# Substitutions in an antibody against a P-II nitrogen regulator

The target, a P-II family nitrogen regulator from a Dehalococcoidia bacterium: MIKIEAVIKPEKATEIGMALMDAGVGGYFLSNVTGKGNEKGIEVTTGGTKKFRRATVPKTIITTVVDESQKEMVISILLKNAKTGDGEIGDGKIFISNVEEVIRVRTNERGKEAL

The starting antibody Fv: VH: EVQLVQSGAEVKKPGASVKVSCKASGYTITDYWMYWVRQAPGQGLEWIGEIKPLDGSTNFNEKFKSRATLTVDTSTSTAYLELSSLRSEDTAVYYCARGFVLRYWGQGTLVTVSS VL: DIQMTQSPSSLSASVGDRVTITCKASQNVKSVLAWFQQKPGKAPKGLIYSASRLMSGVPSRFSGSGSGTDFTLTISSLQPEDFATYYCQQQYSDLWTFGQGTKVEIK

The two are predicted to dock like this:
């Protein structure tokens, strides 16, 4: 099993979540975070000179745990829906990691049954 | 119940334009990409392009890029395909479909281009 | 462009037969491949996505397999309602392409 974490623009979270559910992904989590990347910060004027204040920007992390057979489909959905126009800096990143085991807390079920 | 209802059949002369509508119901049209596919008589399926209703961004099969226009009117929940400079080889059934996995399809619109 | 080539172009079969249709991509499409069924005068209907996953409401006699460039749709026991044309489609590239179709006819 794999965990897919997509760091995306917050305004795209609903659309991406809906696309994942429509494609048969079992569920996902949203986390609101702030991040620093290659984006410029907030423009401010100090002493009559324009500067970019070094600041974090709002991002949303969409997290889902899926079977390996869904991996490439989920990646394709994320790439298609997360882009702004033809692709912009700050459109996001996708992190993929292995999940050793999933355990349902209510029932102690393990593995695929616990998803 | 998600439904995509397309406009009726059209007969056009070479060089004219046609505008096919696809009215969406049972969901919020801005939540999903809309796809356009055609099928010439006795032929297979051909992808025309797609539109993201949320921001109007599009991707096209290069074959149609110079002649096709995709739009969405979110106030009426209706997607449109306009194809200009029609030729006899554009005679086909035109379909709209929703979502990355193409789960829902319109009933099709026959466009006949007679010389 | 990624070309999708189906084999065979048509076949004749009887109710109860096991039917296998292949689809070959000209480039690696990972597992981002779908299968569709189309009956005359009707819109296509989705069967399989992600190469092997059944769409909701599709009978379990349909199955898909493969990854990379070689894919297979199998109907384990053909039913009267399965006589149709079947298409594969890759959704891996920005330019989506369909196979030319495989017509399944009554023998």

Antibody residues carry the prefix H: (heavy) or L: (light), and target residues have none. Numbering is sequential along each chain. Every structure, gain, loss and neutral effect here is a computational estimate, not a measurement.

The site is mostly helical. It combines nonpolar residues (Met18, Ala23, Met73, Ile77) with acidic ones (Glu15, Asp22, Glu72) and basic ones (Lys12, Lys80). Each variant is made from, and compared with, the running best, initially the starting antibody.

## H: tryptophan 33 to isoleucine

This CDR-H1 substitution is predicted to be helpful and is kept. Tryptophan rests against Lys80 and hydrogen-bonds to Asn81, whereas isoleucine touches both without that bond. H:Glu50 now lies against Lys80, and H:Lys52 trades its Glu15 salt bridge for contact with Asn81 and a hydrogen bond to the Lys80 backbone. The smaller side chain may let its neighbors settle closer.

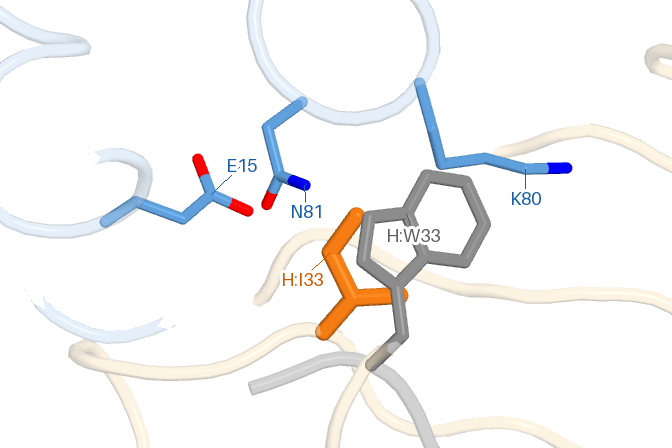
H: tryptophan 33 (gray) to isoleucine (orange), with target residues Glu15, Lys80 and Asn81 in blue. In every panel, a dashed line is a polar contact in that particular model; the description keeps to bonds found in a majority of the models.

## H: isoleucine 33 to aspartate and H: tyrosine 35 to aspartate

Together these CDR-H1 substitutions bring a large predicted loss. H:Ile33 lies against Lys80 and Asn81, and H:Tyr35 grazes Lys80, but the variant cannot be placed reliably. Acids near a lysine look attractive, yet they may sacrifice nonpolar contact and crowd negative charge around H:Glu50.

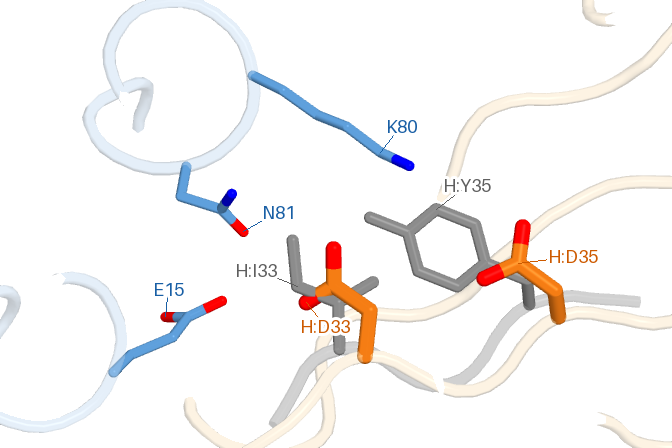
Aspartates replacing H:Ile33 and H:Tyr35, with Glu15, Lys80 and Asn81.

## H: threonine 58 to tyrosine and H: phenylalanine 100 to leucine

This variant is expected to be a much weaker binder. In the running best, H:Thr58 of CDR-H2 brushes Gly85, while H:Phe100 of CDR-H3 covers Ser76, Ile77 and Lys80. The new binding geometry is uncertain, and either added bulk or the lost ring could be responsible.

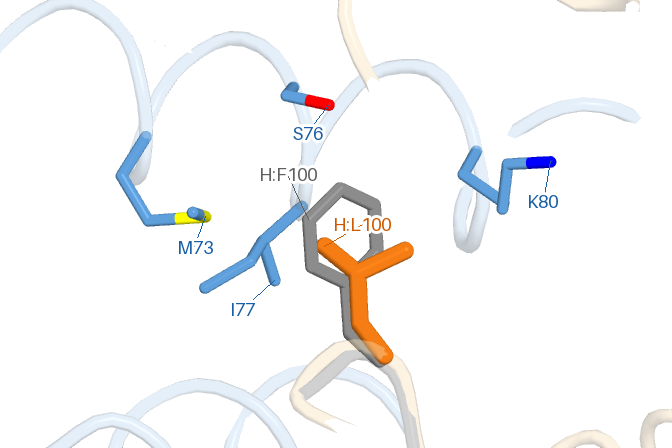
H: phenylalanine 100 to leucine, with Met73, Ser76, Ile77 and Lys80.

## H: valine 101 to isoleucine

Predicted binding is essentially unchanged, so valine stays. This CDR-H3 position touches Ala23, and isoleucine also reaches Met73. An added contact need not bring a benefit.

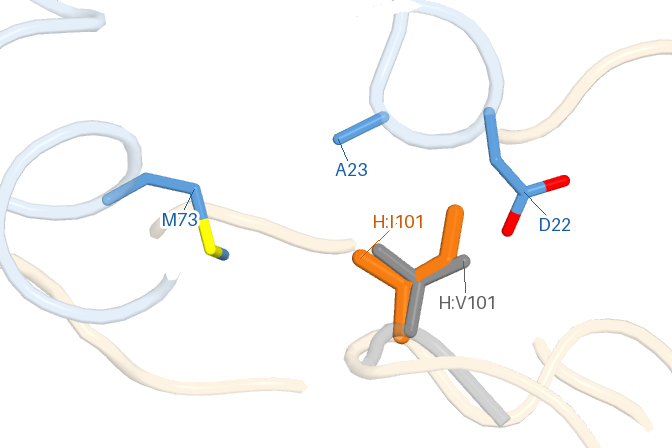
H: valine 101 to isoleucine, with Asp22, Ala23 and Met73.

## L: valine 32 to isoleucine

In CDR-L1, this exchange is predicted to be very damaging. Valine fits against Glu72, Met73 and Ser76, while isoleucine yields no dependable model of the complex. The space may be too tight for an extra carbon.

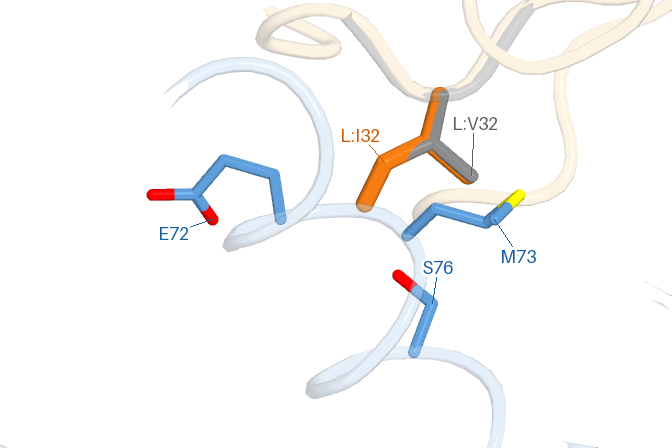
L: valine 32 to isoleucine, overlaid on the earlier pose with Glu72, Met73 and Ser76.

## L: serine 50 to glutamine

Predicted binding is sharply reduced. The CDR-L2 serine sits against Met73. Glutamine may be too long for that spot, although the variant's placement is too uncertain to show this.

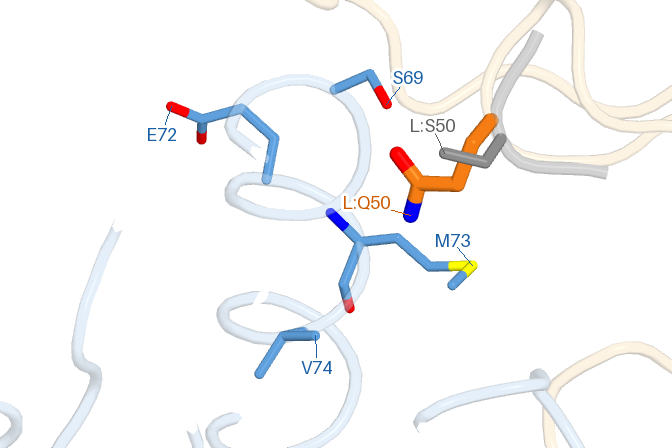
L: serine 50 to glutamine, overlaid on the earlier pose with Ser69, Glu72 and Met73.

## H: phenylalanine 100 to leucine and H: arginine 103 to glycine

This CDR-H3 pair is predicted to be very harmful. It removes both the ring over Ser76, Ile77 and Lys80 and the arginine that holds Asp22 by a salt bridge and a backbone hydrogen bond. No trustworthy complex emerges. Both variants containing H:Leu100 fare badly, which suggests that the ring matters, but neither isolates it.

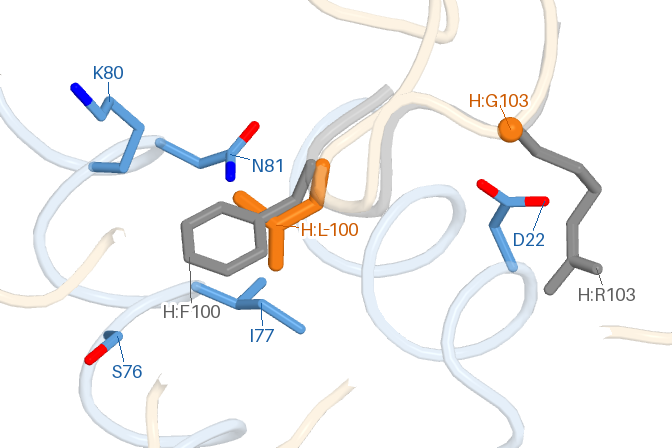
H: phenylalanine 100 to leucine and H: arginine 103 to glycine, overlaid on the earlier pose with Asp22, Ser76, Ile77 and Lys80.

## L: serine 50 to alanine

Alanine is predicted to be tolerated, with no clear gain, so serine stays. Both touch Met73. Set beside the glutamine result, this suggests that small size matters more here than the hydroxyl.

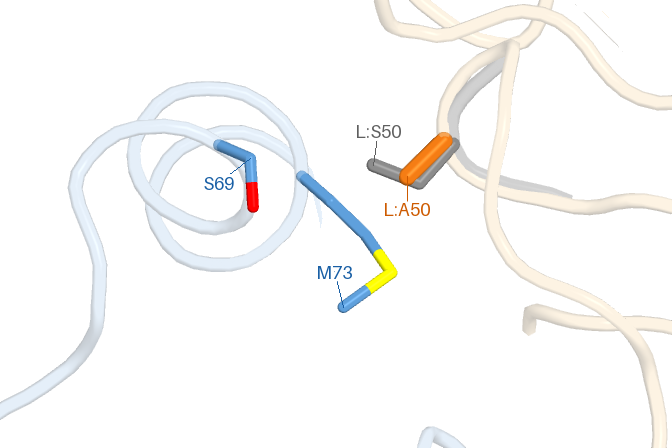
L: serine 50 to alanine, with Ser69 and Met73.

## L: arginine 53 to phenylalanine

This CDR-L2 substitution gives a predicted gain and joins the running best. Arginine contacts Gln70, while phenylalanine spans Ser69 and Gln70. A flat ring may cover this polar but uncharged patch better than a flexible, charged chain.

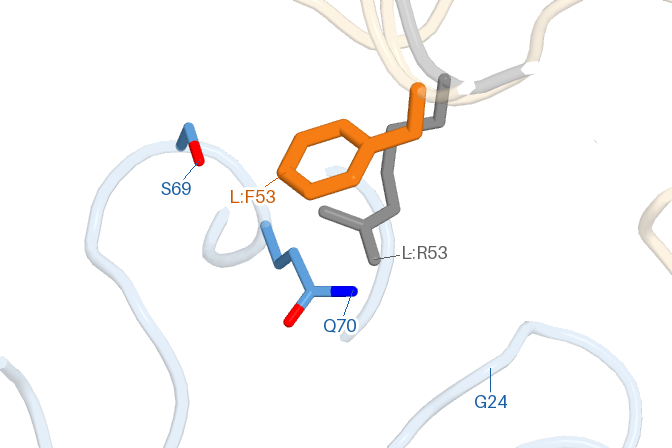
L: arginine 53 to phenylalanine, with Gly24, Ser69 and Gln70.

## H: aspartate 55 to glutamate and L: glutamine 91 to asparagine

Predicted binding is improved, and both are carried forward. In CDR-H2, aspartate only skims Lys12, Lys83 and Thr84. The longer glutamate forms a salt bridge with Lys12, despite approaching the like-charged Glu15. The CDR-L3 position grazes Ser76 before and after. Elsewhere, H:Tyr35 loses contact with Lys80, and H:Lys52 with Asn81. The new bridge is a plausible explanation, but the substitutions are not tested separately.

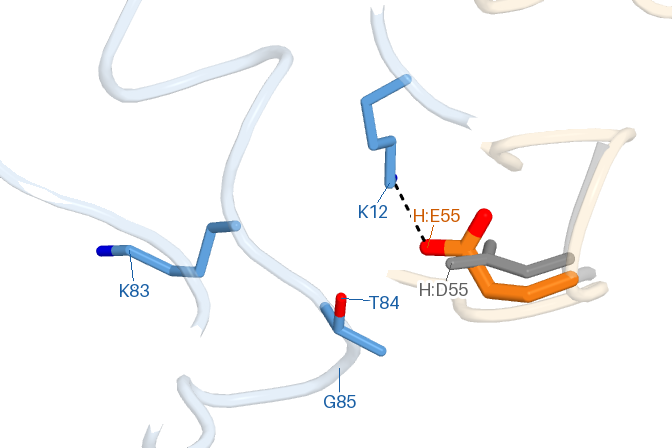
H: aspartate 55 to glutamate, with Lys12, Lys83 and Thr84.

## H: aspartate 31 to serine and L: tyrosine 49 to aspartate

The result is a large predicted loss. In CDR-H1, aspartate leans on Met18, whereas serine merely brushes Thr14, Glu15 and Met18. The framework tyrosine touches Ala23 and Met73 and hydrogen-bonds to the Ala23 backbone, but its replacement keeps only Met73. H:Ile33 also slips from Asn81, and L:Phe53 from Ser69. Putting a charge on a nonpolar patch may account for part of the cost.

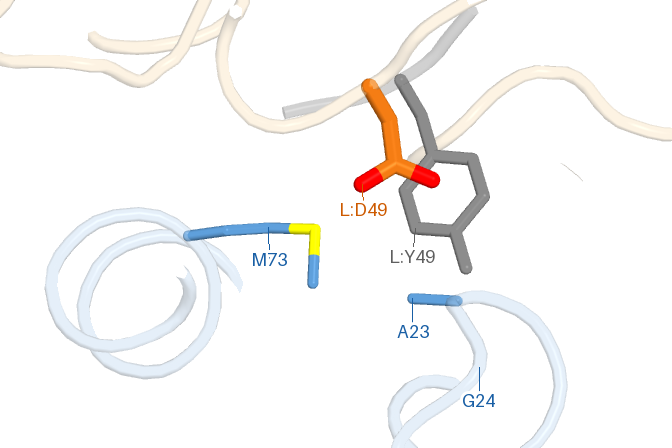
L: tyrosine 49 to aspartate, with Ala23, Gly24 and Met73.

## H: tyrosine 32 to leucine and H: leucine 54 to arginine

This combination is predicted to be advantageous and becomes the running best. In CDR-H1, leucine keeps tyrosine's contacts with Met18 and Asp22 and adds Ala19. In CDR-H2, arginine exchanges a contact with Glu11 for a salt bridge to Glu15. L:Ser50 gains a hydrogen bond to the Ser69 backbone, while packing is lost between H:Ile33 and Asn81, H:Arg103 and Asp22, and L:Tyr49 and Ala23. Better nonpolar fit, charge pairing or both could explain the gain.

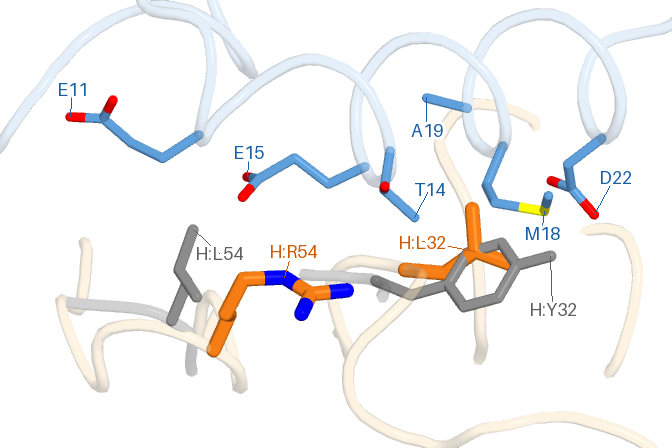
H: tyrosine 32 to leucine and H: leucine 54 to arginine, with Glu11, Glu15, Met18, Ala19 and Asp22.

## H: aspartate 31 to threonine and H: glutamate 50 to arginine

This variant is expected to be a weaker binder. Threonine preserves the Met18 contact, but the CDR-H2 arginine loses glutamate's salt bridge to Lys80 and finds no stable partner. The bridges from H:Glu55 to Lys12 and L:Asp94 to Lys83 also disappear. Charge reversal beside a lysine is the likelier cause, though it is not isolated.

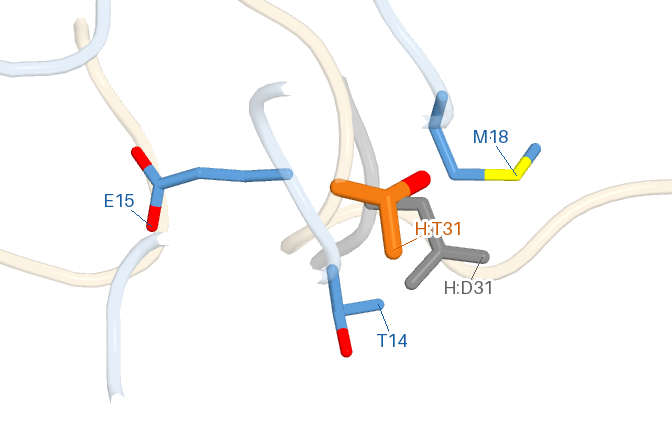
H: aspartate 31 to threonine, with Thr14, Glu15 and Met18.

## L: serine 31 to threonine

This CDR-L1 substitution is predicted to be harmless but no better, and is not kept. Either residue only skims Ser69 and Glu72, so the added methyl probably has little to engage.

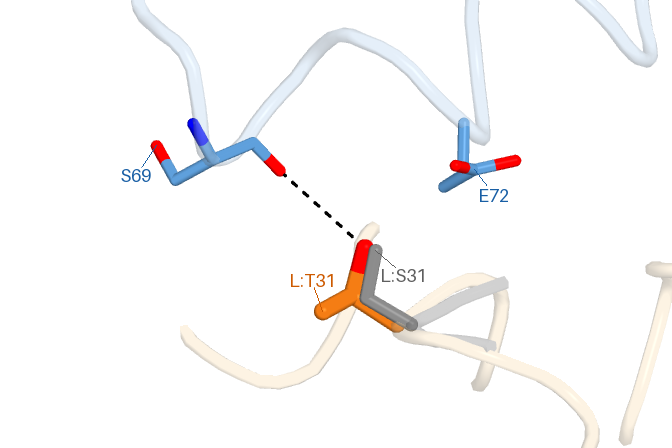
L: serine 31 to threonine, with Ser69 and Glu72.

## H: leucine 32 to aspartate

Predicted binding is reduced. Aspartate keeps Met18 but loses Ala19 and Asp22. The salt bridge from H:Arg98 to Asp22 breaks, and H:Phe100 leaves Met73. New contacts from H:Asp31 to Thr14, H:Arg103 to Asp22 and L:Tyr49 to the Ala23 backbone do not compensate. Repulsion between the new acid and Asp22 is a reasonable inference.

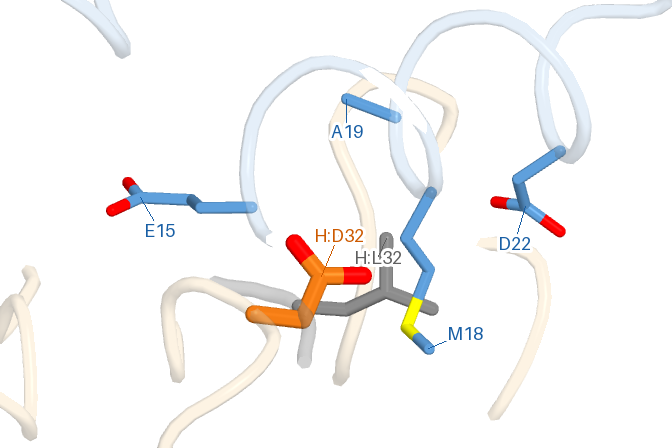
H: leucine 32 to aspartate, with Met18, Ala19 and Asp22.

## The final design

The overall best sequence: VH: EVQLVQSGAEVKKPGASVKVSCKASGYTITDLIMYWVRQAPGQGLEWIGEIKPREGSTNFNEKFKSRATLTVDTSTSTAYLELSSLRSEDTAVYYCARGFVLRYWGQGTLVTVSS VL: DIQMTQSPSSLSASVGDRVTITCKASQNVKSVLAWFQQKPGKAPKGLIYSASFLMSGVPSRFSGSGSGTDFTLTISSLQPEDFATYYCQQNYSDLWTFGQGTKVEIK

Its substitutions leave it with H:Leu32, H:Ile33, H:Arg54, H:Glu55, L:Phe53 and L:Asn91. It is expected to be a much stronger binder than the starting antibody, although confidence in the modelled interface is moderate.

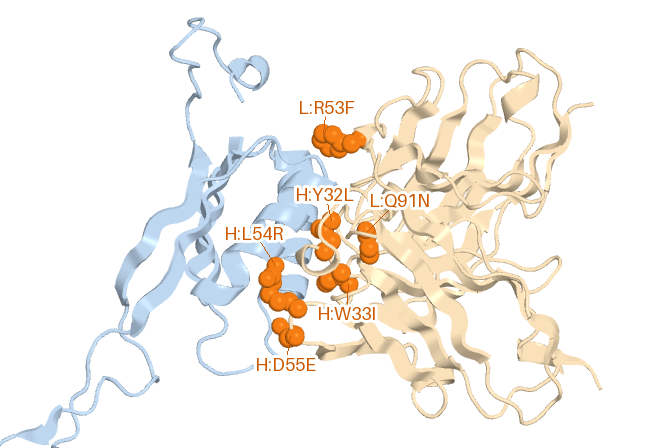
The final complex, with the target pale blue, the antibody pale orange and the substituted side chains as orange spheres.

## What this target wants from a binder

The predictions favor nonpolar and aromatic side chains along the helices: H:Leu32 at Met18 and Ala19, H:Ile33 at Lys80, H:Phe100 across Met73 and Ile77, L:Tyr49 at Met73, and L:Phe53 at Ser69 and Gln70. Size appears critical near Met73, where valine suits L:32 and serine or alanine suits L:50. By contrast, H:101 accepts valine or isoleucine.

Around these contacts, the favored models pair opposite charges: H:Glu50 with Lys80, H:Glu55 with Lys12, L:Asp94 with Lys83, H:Arg54 with Glu15, and H:Arg98 with Asp22.

The predictions argue against aspartate at H:32 and extra bulk at L:32 or L:50. Less directly, because the evidence comes from paired substitutions, they discourage acids at H:33, H:35 and L:49, a positive charge at H:50, and giving up H:Phe100 or H:Arg103.